Client: The target is a CHAP domain-containing protein: MAWSATDAVKHAEDNAFATSQKKCAGYVKKALVAGGLAAIDCVHARSCGGGLEAQGFTMVMDQNTDTGTYEKGDVVVIESFADPDGEGKLKGSASGHMAIWNGSIWISDFKQSKDVYPGAGYRMAKPAYKVYRNSGK

The starting binder is a nanobody, numbered sequentially along its chain: EVQLVESGGGVVQPGGSLRLSCAASGSDFSLYYMAWYRQAPGKQRELVALITIRGKTHSADSVKGRFTISRVNAKDTVYLQMNSLRPEDTALYYCYMLRVLGTDDEDYWGQGTLVTVSS

A model of the two together, with the target as the first chain:
């Protein structure tokens, strides 16, 4: 079995929207399949770490050790969190978040132009995350 | 250029009080959520309190009833009034400013001001 980070990233790039469609895990899973992996078995983004590990990924960084330097094909998994403002203007997420690094930006169901956190609720709450890497290129 | 400058940190005995200030420049302050975070040695930076653009406030459970965030838009300044201080409140306190724009949100950090609570 040959993992292709390039093919996974190209699929993610080709299918990303300008804005979130609230389907980040599904889009990243499809990108991984395009990269030559079996479909990973998880429903919510926050629970996909085990499925990534089953497909040859290992955790290489978390929110405390993140250097901002990633490799193409890296996948981030971000935990769930409650609305940080208590009123839903800064939205929480019960599902968490998942994205793949294309060499320049994180891509989920949309291209994230700023950082690992896909929106303002994430940026305010700063939920924990893990970055996973598959070295079976 | 946007700048955030914190002040008011220092050494205080348990049970004491401090008032932190964060002066913003280079932006329209009224458009931003403002927040205070803290980071103790060896710990993750954590949200302490935030204040919305309309002035509603939210605080972490660990400081609720003891810390109050406020803002004065005419002075481009956010404050954190810290009462009944405890040794576990010892940390570097950071000002944070966030404007929600969607894919290109604007956020900025201050450099931090140190609060030490010890006898």
């Amino acid at each position: 079995m040959a993992w292709s980070a390039t093919d996974a990233v190209k699929h993610a790039e080709d299918n990303a929207f300008a804005t979130s469609q609230k389907k980040c895990a599904g889009y990243v899973k499809k990108a991984l399949v395009a990269g030559g992996l079996a479909a990973i078995d998880c429903v919510h983004a926050r629970s996909c770490g085990g499925g990534l590990e089953a497909q040859g990924f290992t955790m290489v960084m978390d929110q405390n050790t993140d250097t901002g330097t990633y490799e193409k094909g890296d996948v981030v998994v971000i935990e769930s969190f409650a609305d940080p403002d208590g009123e839903g203007k800064l939205k929480g997420s019960a599902s968490g978040h998942m994205a793949i690094w294309n060499g320049s930006i994180w891509i989920s169901d949309f291209k994230q132009s700023k950082d690992v956190y896909p929106g303002a609720g994430y940026r305010m709450a700063k939920p924990a995350y893990k970055v996973y890497r598959n070295s079976g290129k | 250029e946007v700048q955030l400058v914190e002040s008011g940190g220092g050494v205080v005995q348990p049970g004491g009080s401090l008032r932190l200030s964060c002066a913003a420049s280079g932006s329209d302050f009224s458009l931003y959520y403002m927040a205070w975070y803290r980071q103790a040695p060896g710990k993750q930076r954590e949200l302490v309190a935030l204040i919305t653009i309309r002035g509603k406030t939210h605080s972490a459970d660990s400081v609720k009833g003891r810390f109050t965030i406020s803002r004065v838009n005419a002075k481009d300044t956010v404050y954190l009034q810290m009462n009944s201080l405890r040794p576990e409140d010892t940390a570097l306190y950071y000002c944070y400013m966030l404007r929600v724009l969607g894919t290109d949100d604007e956020d900025y950090w201050g450099q931090g001001t140190l609060v030490t609570v010890s006898s």

Consultant: All the structures and binding outcomes discussed here are computed predictions, not measurements.

Client: Hypothetically, would D105E make this binder worse at binding the target or better?

Consultant: Better, by prediction. In the binder's CDR3, Asp105 forms a salt bridge with target Arg123 and a hydrogen bond to the backbone of target Ala120. Glutamate keeps both with a side chain one carbon longer. Elsewhere, binder Tyr33 gains a hydrogen bond to target Asp85 and binder Gln44 meets target Gln63, while binder Ala35 and Leu98 lose contact with target Met124. The extra reach may let the nanobody settle differently. D105E joins the parent sequence, the best design so far, on which each new trial builds.

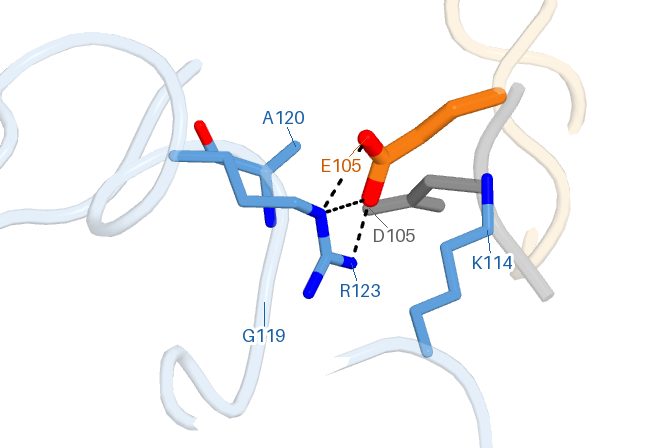
D105E beside target Lys114, Ala120 and Arg123, with the old side chain gray, the new one orange and target residues blue. Only one of the repeated predictions is pictured each time, with dashes for its possible hydrogen bonds; a bond that most other predictions lack is treated as absent in the text.

Client: Quick question: does L101V make the binder bind the target better?

Consultant: Yes, predicted binding goes up. Neither leucine nor the smaller valine touches the target consistently from this CDR3 position, so direct contacts don't explain the gain. Binder Glu105 does pick up contact with target Lys114, possibly through a change in loop shape. L101V is carried forward.

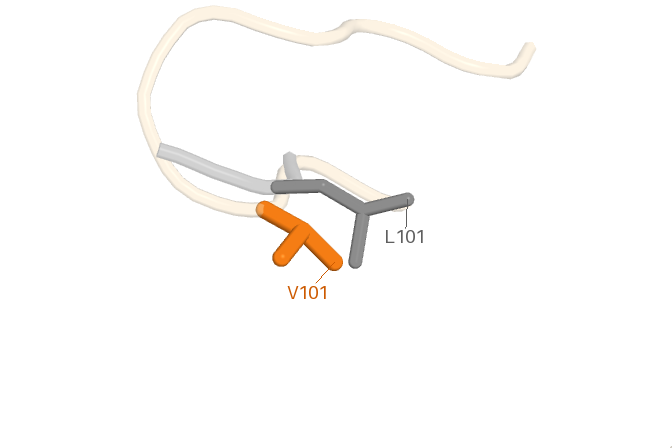
L101V, with no target residue near enough to be drawn.

Client: Would L50V/H58F/Y96R be considered an affinity-maturing change?

Consultant: No, it sharply erodes predicted affinity. In CDR2, Leu50 lies against target Pro84, Asp85 and Met124, whereas valine reaches only Met124. Binder Phe58 rests on the target loop but cannot make histidine's hydrogen bond to the Asp85 backbone. In CDR3, Tyr96 sits against Met124, and arginine only grazes that residue and Arg123. Poorer nonpolar cover for the methionine is a plausible cause, though no single mutation can be blamed. The parent sequence stays.

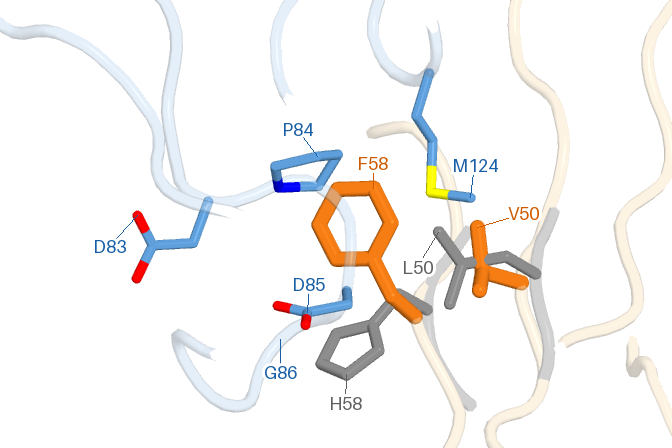
H58F and L50V with target Pro84, Asp85, Gly86 and Met124.

Client: Would E105F make binding worse or better?

Consultant: Far worse, in the prediction. Binder Phe105 lies against target Lys114, Gly119 and Arg123, and its backbone hydrogen-bonds to Lys114. But glutamate's salt bridge to Arg123 and bond to Ala120 are gone, as are the hydrogen bonds from binder Tyr33 to target Asp85 and binder Gln44 to target Tyr117. Nonpolar contact seems a poor substitute for a negative charge here, and Glu105 is kept.

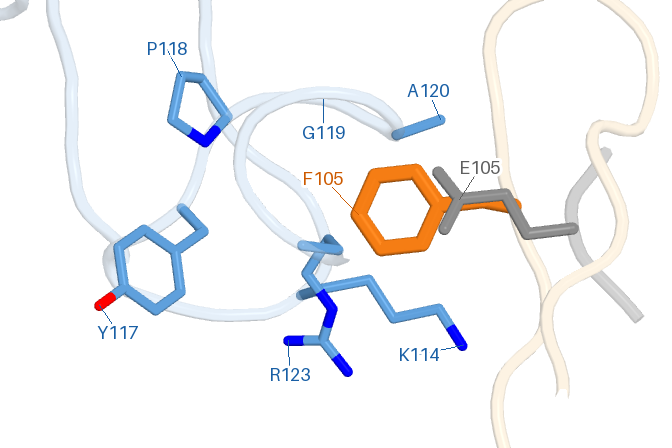
E105F among target Lys114, Gly119, Ala120 and Arg123.

Client: Does K56R make the binder bind better?

Consultant: No, predicted binding stays about the same. Lys56 in CDR2 touches target Glu87 and hydrogen-bonds to the backbone of Gly86. Arginine keeps the positive charge and the Glu87 contact but drops the bond, which suggests that bond contributes little. The parent sequence retains lysine.

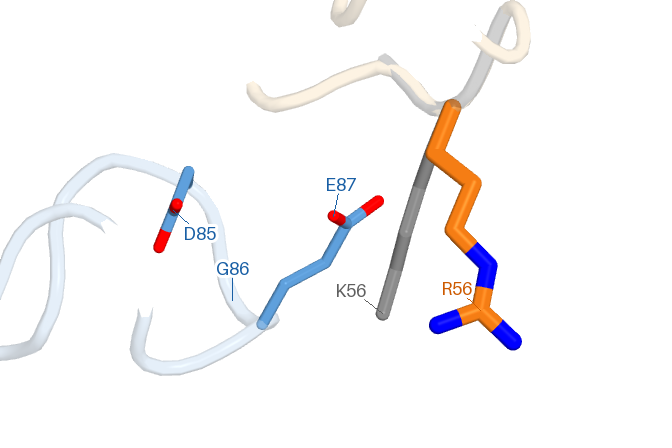
K56R next to target Asp85, Gly86 and Glu87.

Client: Would L50G/Y96L/L98I count as affinity maturation?

Consultant: No, modelled affinity falls steeply. In the parent sequence, Leu50 and Tyr96 both touch target Met124, while Leu98 in CDR3 meets target Leu90. The variant cannot be placed reliably on the target, so its contacts are unknown. Removing one side chain and reshaping the other two probably disrupts this hydrophobic surface. None is kept.

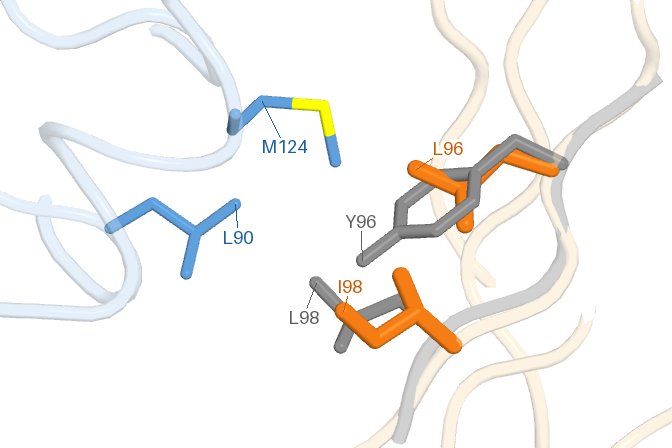
L98I and Y96L overlaid on the parent's pose, with target Leu90 and Met124.

Client: Hypothetically, is the binder worse or better with Y33F?

Consultant: It is predicted to be much worse. Tyr33 in CDR1 rests against target Leu90 and Asp85 and hydrogen-bonds to the aspartate. Phenylalanine lacks only the hydroxyl, and it keeps Leu90 but loses Asp85 entirely. Binder Glu105 also slips away from target Lys114. So large a cost for so small a change points to the hydroxyl as an important anchor. Tyr33 stays.

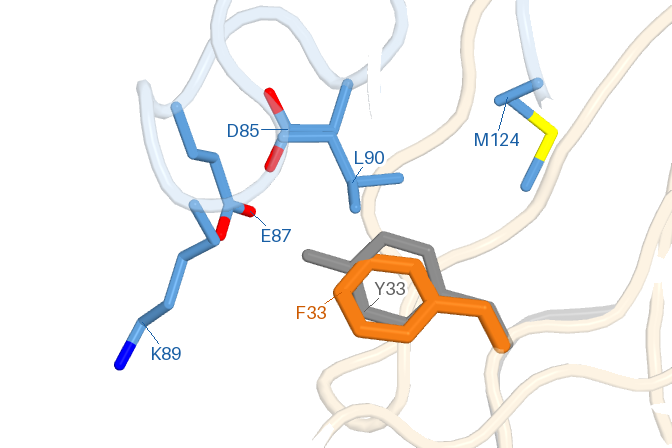
Y33F with target Asp85, Glu87, Lys89 and Leu90.

Client: Does L50G/K56A/L98Y improve binding?

Consultant: No, it is expected to bind far worse, and no dependable bound arrangement emerges. Gly50 and Ala56 strip away binder side chains that met the target loop from Pro84 to Glu87, while Tyr98 puts a bulky ring where leucine met target Leu90. This trial cannot separate their effects, and all are discarded.

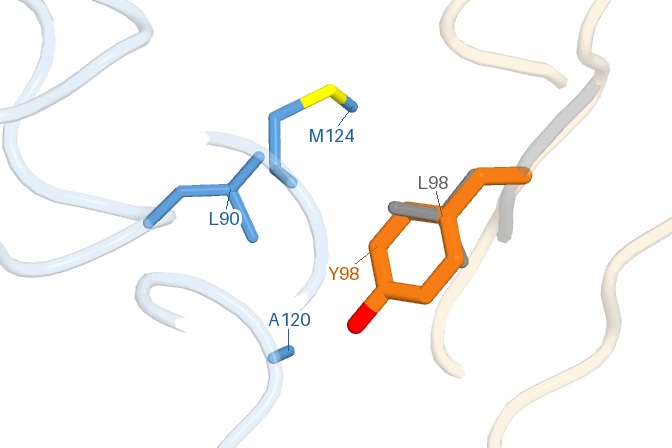
L98Y from the triple variant, overlaid on the parent's pose near target Leu90, Ala120 and Met124.

Client: Would L98Y alone be an affinity-maturing change?

Consultant: No, even alone it greatly erodes predicted affinity. Binder Leu98 makes a nonpolar contact with target Leu90, and with tyrosine the complex is too uncertain to read. The larger, rigid ring may not fit the space that leucine occupies. The parent sequence is unchanged.

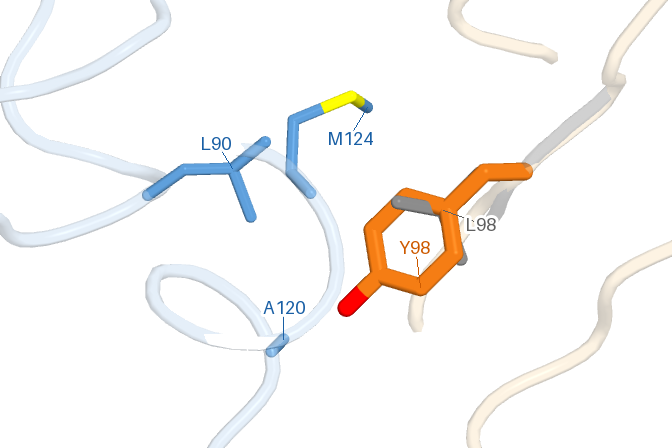
L98Y alone, overlaid on the parent's pose near target Leu90, Ala120 and Met124.

Client: Would E105R weaken binding or strengthen it?

Consultant: It weakens predicted binding severely. Binder Glu105 touches target Lys114 and pairs with target Arg123, both positively charged. Arginine would bring another positive charge to that spot. Repulsion is the likely explanation, although there is no trustworthy structure to show it. Glutamate remains.

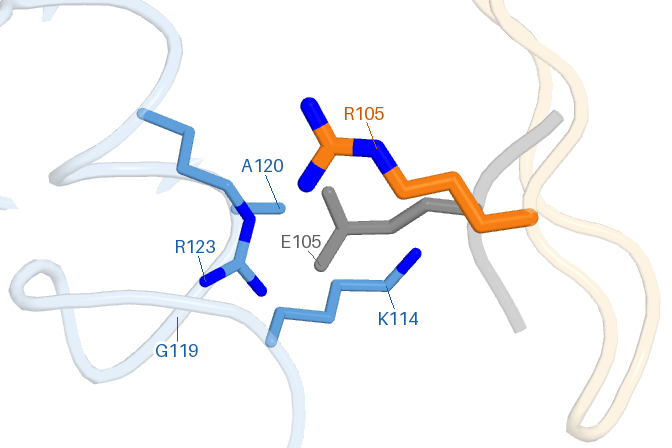
E105R superimposed on the parent's pose, with target Lys114, Ala120 and Arg123.

Client: Quick question: does L98F help binding?

Consultant: No, computed binding is much worse. Phenylalanine is hydrophobic, like the binder leucine that meets target Leu90, yet the variant finds no convincing position on the target. Since it fails without tyrosine's hydroxyl, ring size or shape looks like the shared problem. Leu98 is retained.

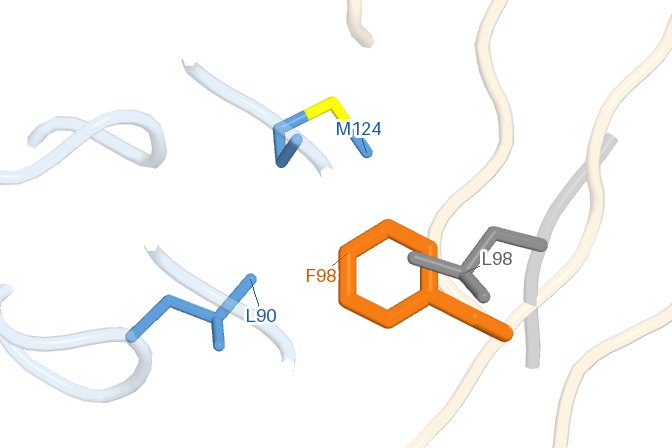
L98F with target Leu90 and Met124.

Client: Would L98I on its own mature affinity?

Consultant: No, predicted affinity drops a long way. Isoleucine is the same size as leucine but branches nearer the backbone. It loses target Leu90 and only brushes Met124. Binder Glu105 trades its close packing with target Lys114 for a salt bridge, without rescuing the design. Position 98 appears to need leucine's particular shape, and leucine stays.

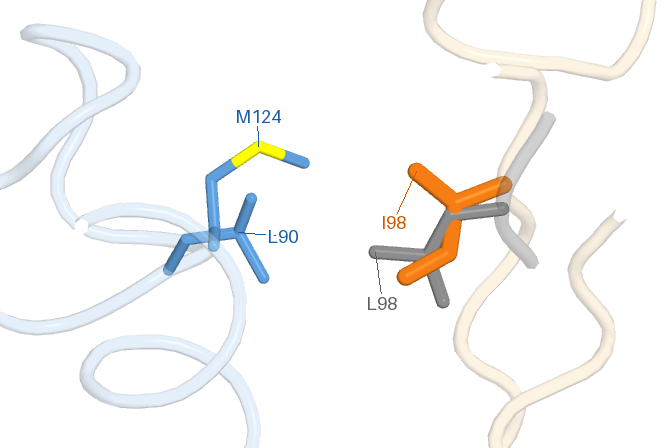
L98I with target Leu90 and Met124.

Client: Hypothetically, would L50Y make binding worse or better?

Consultant: Far worse, as modelled. Binder Leu50 spans two parts of the target, the loop at Pro84 and Asp85 and the helix at Met124. Tyrosine may be too large to sit between them, though the variant's placement is too doubtful to confirm a clash. It is not adopted.

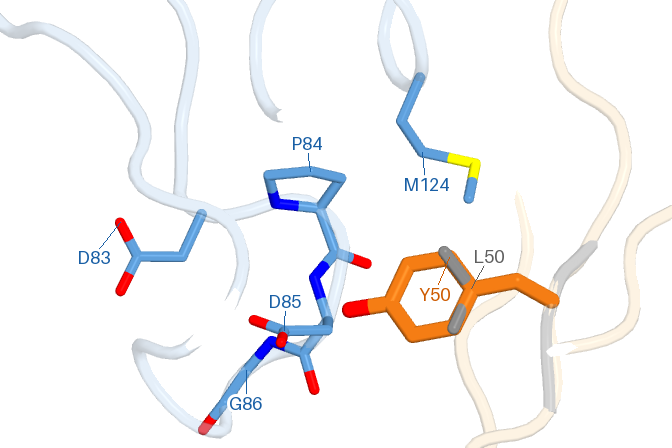
L50Y laid onto the parent's pose, with target Pro84, Asp85, Gly86 and Met124.

Client: Does H58T/D104S/D107G make the binder bind better?

Consultant: Yes, predicted binding goes up. In CDR2, His58 hydrogen-bonds to the backbone of target Asp85. The smaller threonine bonds to the backbone of Pro84 instead, while still touching Asp85. Binder positions 104 and 107 in CDR3 have no lasting target contact before or after, though both lose a negative charge.

Elsewhere, binder Lys56, Leu98 and Glu105 gain close contact with target Gly86, Met124 and Arg123, respectively, and Glu105 gives up its bond to the Ala120 backbone. The benefit could come from CDR2, CDR3 or both. All three mutations enter the parent sequence.

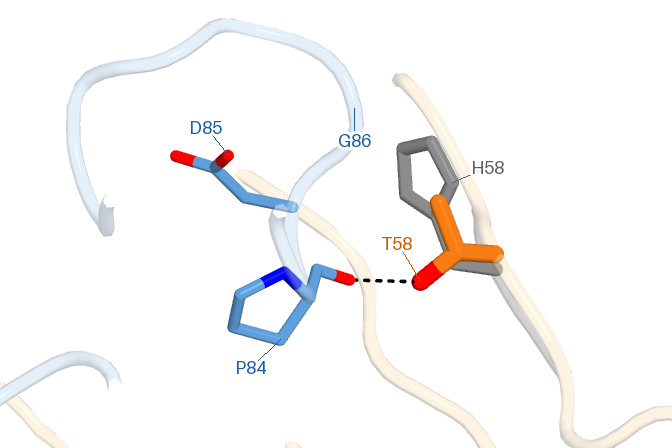
H58T beside target Pro84, Asp85 and Gly86.

Client: Would E105Y be considered affinity-maturing?

Consultant: No, it heavily erodes expected affinity. Tyrosine still touches target Ala120 but loses glutamate's salt bridge and contact with Arg123. Binder Leu50, Thr52 and Trp109 also lose packing against target Pro84, Glu87 and Lys126, respectively. As with phenylalanine, an uncharged ring apparently cannot replace the acid. Glu105 stays.

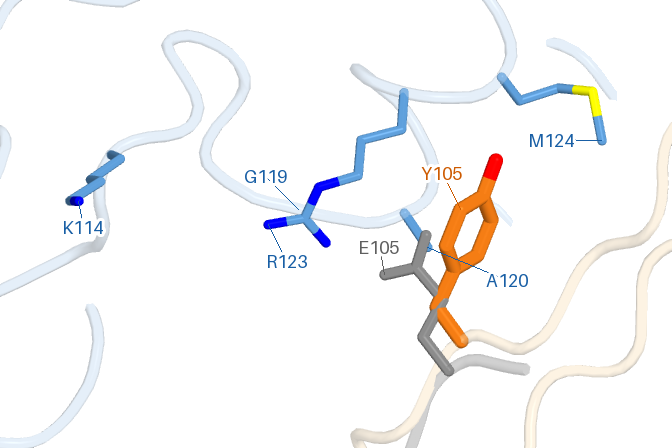
E105Y among target Lys114, Ala120, Arg123 and Met124.

Client: In this parent sequence, would L50Y make binding worse or better?

Consultant: Again the prediction is far worse. Binder Leu50 still meets target Pro84, Asp85 and Met124, and tyrosine still yields no credible complex. A smaller residue at binder position 58 does not seem to make room for the ring. Leucine is kept.

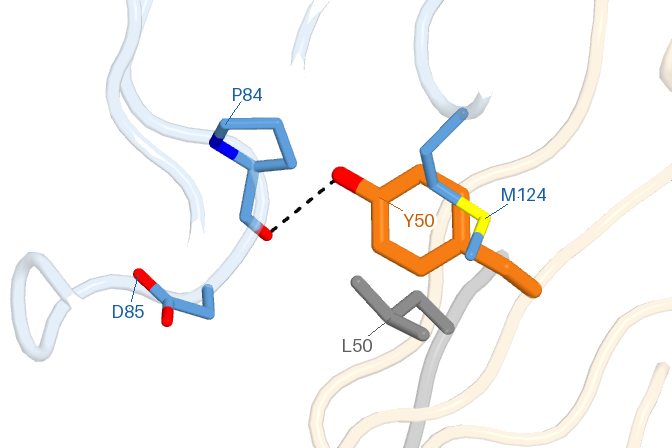
L50Y with target Pro84, Asp85 and Met124.

Client: Does T58R improve binding?

Consultant: No, computed binding is roughly unchanged. Arginine stays against target Asp85 but loses threonine's hydrogen bond to the Pro84 backbone. Binder Thr52 also loses its bond to target Glu87, and binder Lys56 and Glu105 lose some packing. The contacts don't explain why this costs so little, but the Pro84 bond appears dispensable. Thr58 remains.

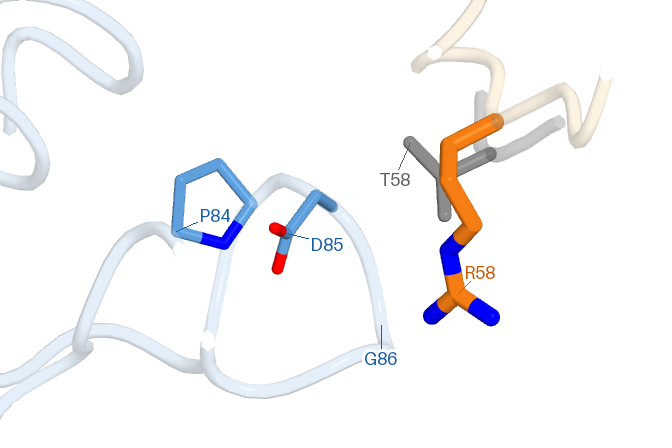
T58R beside target Pro84, Asp85 and Gly86.

Client: Would L50Y/T52H/L98I be an affinity-maturing change?

Consultant: No, predicted affinity is much lower, with no reliable picture of the new contacts. In the parent sequence, Thr52 in CDR2 hydrogen-bonds to target Glu87, while Leu50 and Leu98 both touch target Met124. L50Y and L98I are each damaging alone, so this says little about histidine at 52. None is carried forward.

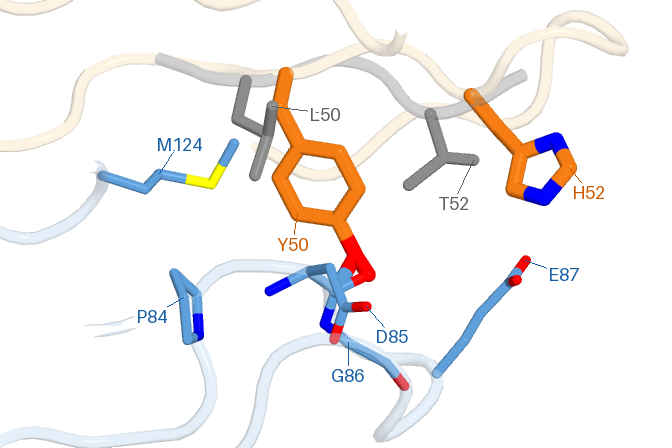
L50Y and T52H with target Pro84, Asp85, Glu87 and Met124.

Client: Which design is best overall?

Consultant: The one carrying H58T/L101V/D104S/D105E/D107G. It is predicted to bind far better than the starting nanobody, and its interface is modelled with confidence: EVQLVESGGGVVQPGGSLRLSCAASGSDFSLYYMAWYRQAPGKQRELVALITIRGKTTSADSVKGRFTISRVNAKDTVYLQMNSLRPEDTALYYCYMLRVVGTSEEGYWGQGTLVTVSS

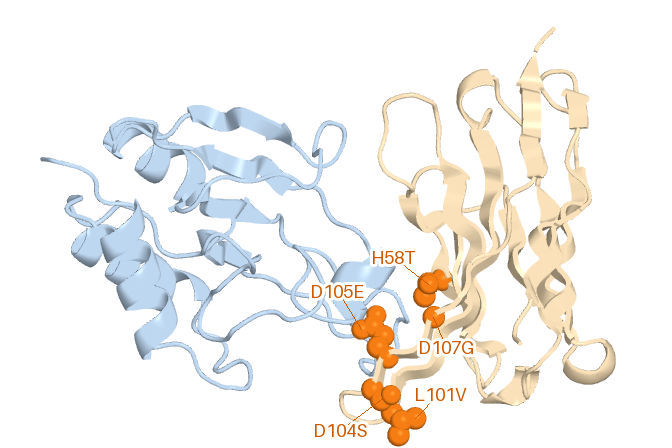
The whole final complex, with the target pale blue, the binder pale orange and side chains that differ from the start as orange spheres.

Client: So what does this target want from a binder?

Consultant: The predictions favor a closely fitted hydrophobic surface around target Met124, supplied by binder Tyr37, Leu47, Leu50, Tyr96 and Leu98, with Leu98 also reaching target Leu90. They favor tyrosine at binder position 33, to hydrogen-bond with target Asp85, and an acid at 105, preferably glutamate, to pair with target Arg123.

Binder Thr52 bonds to target Glu87, and framework residues Tyr37, Gln44 and Trp109 meet target Lys126, though no trial isolates their importance. Binder positions 56 and 58 look more tolerant, each accepting arginine, and a CDR3 residue without steady contact can still matter, as valine at 101 suggests.

The predictions argue against tyrosine at 50, aromatic rings or isoleucine at 98, removing the hydroxyl at 33, and an aromatic or positively charged side chain at 105.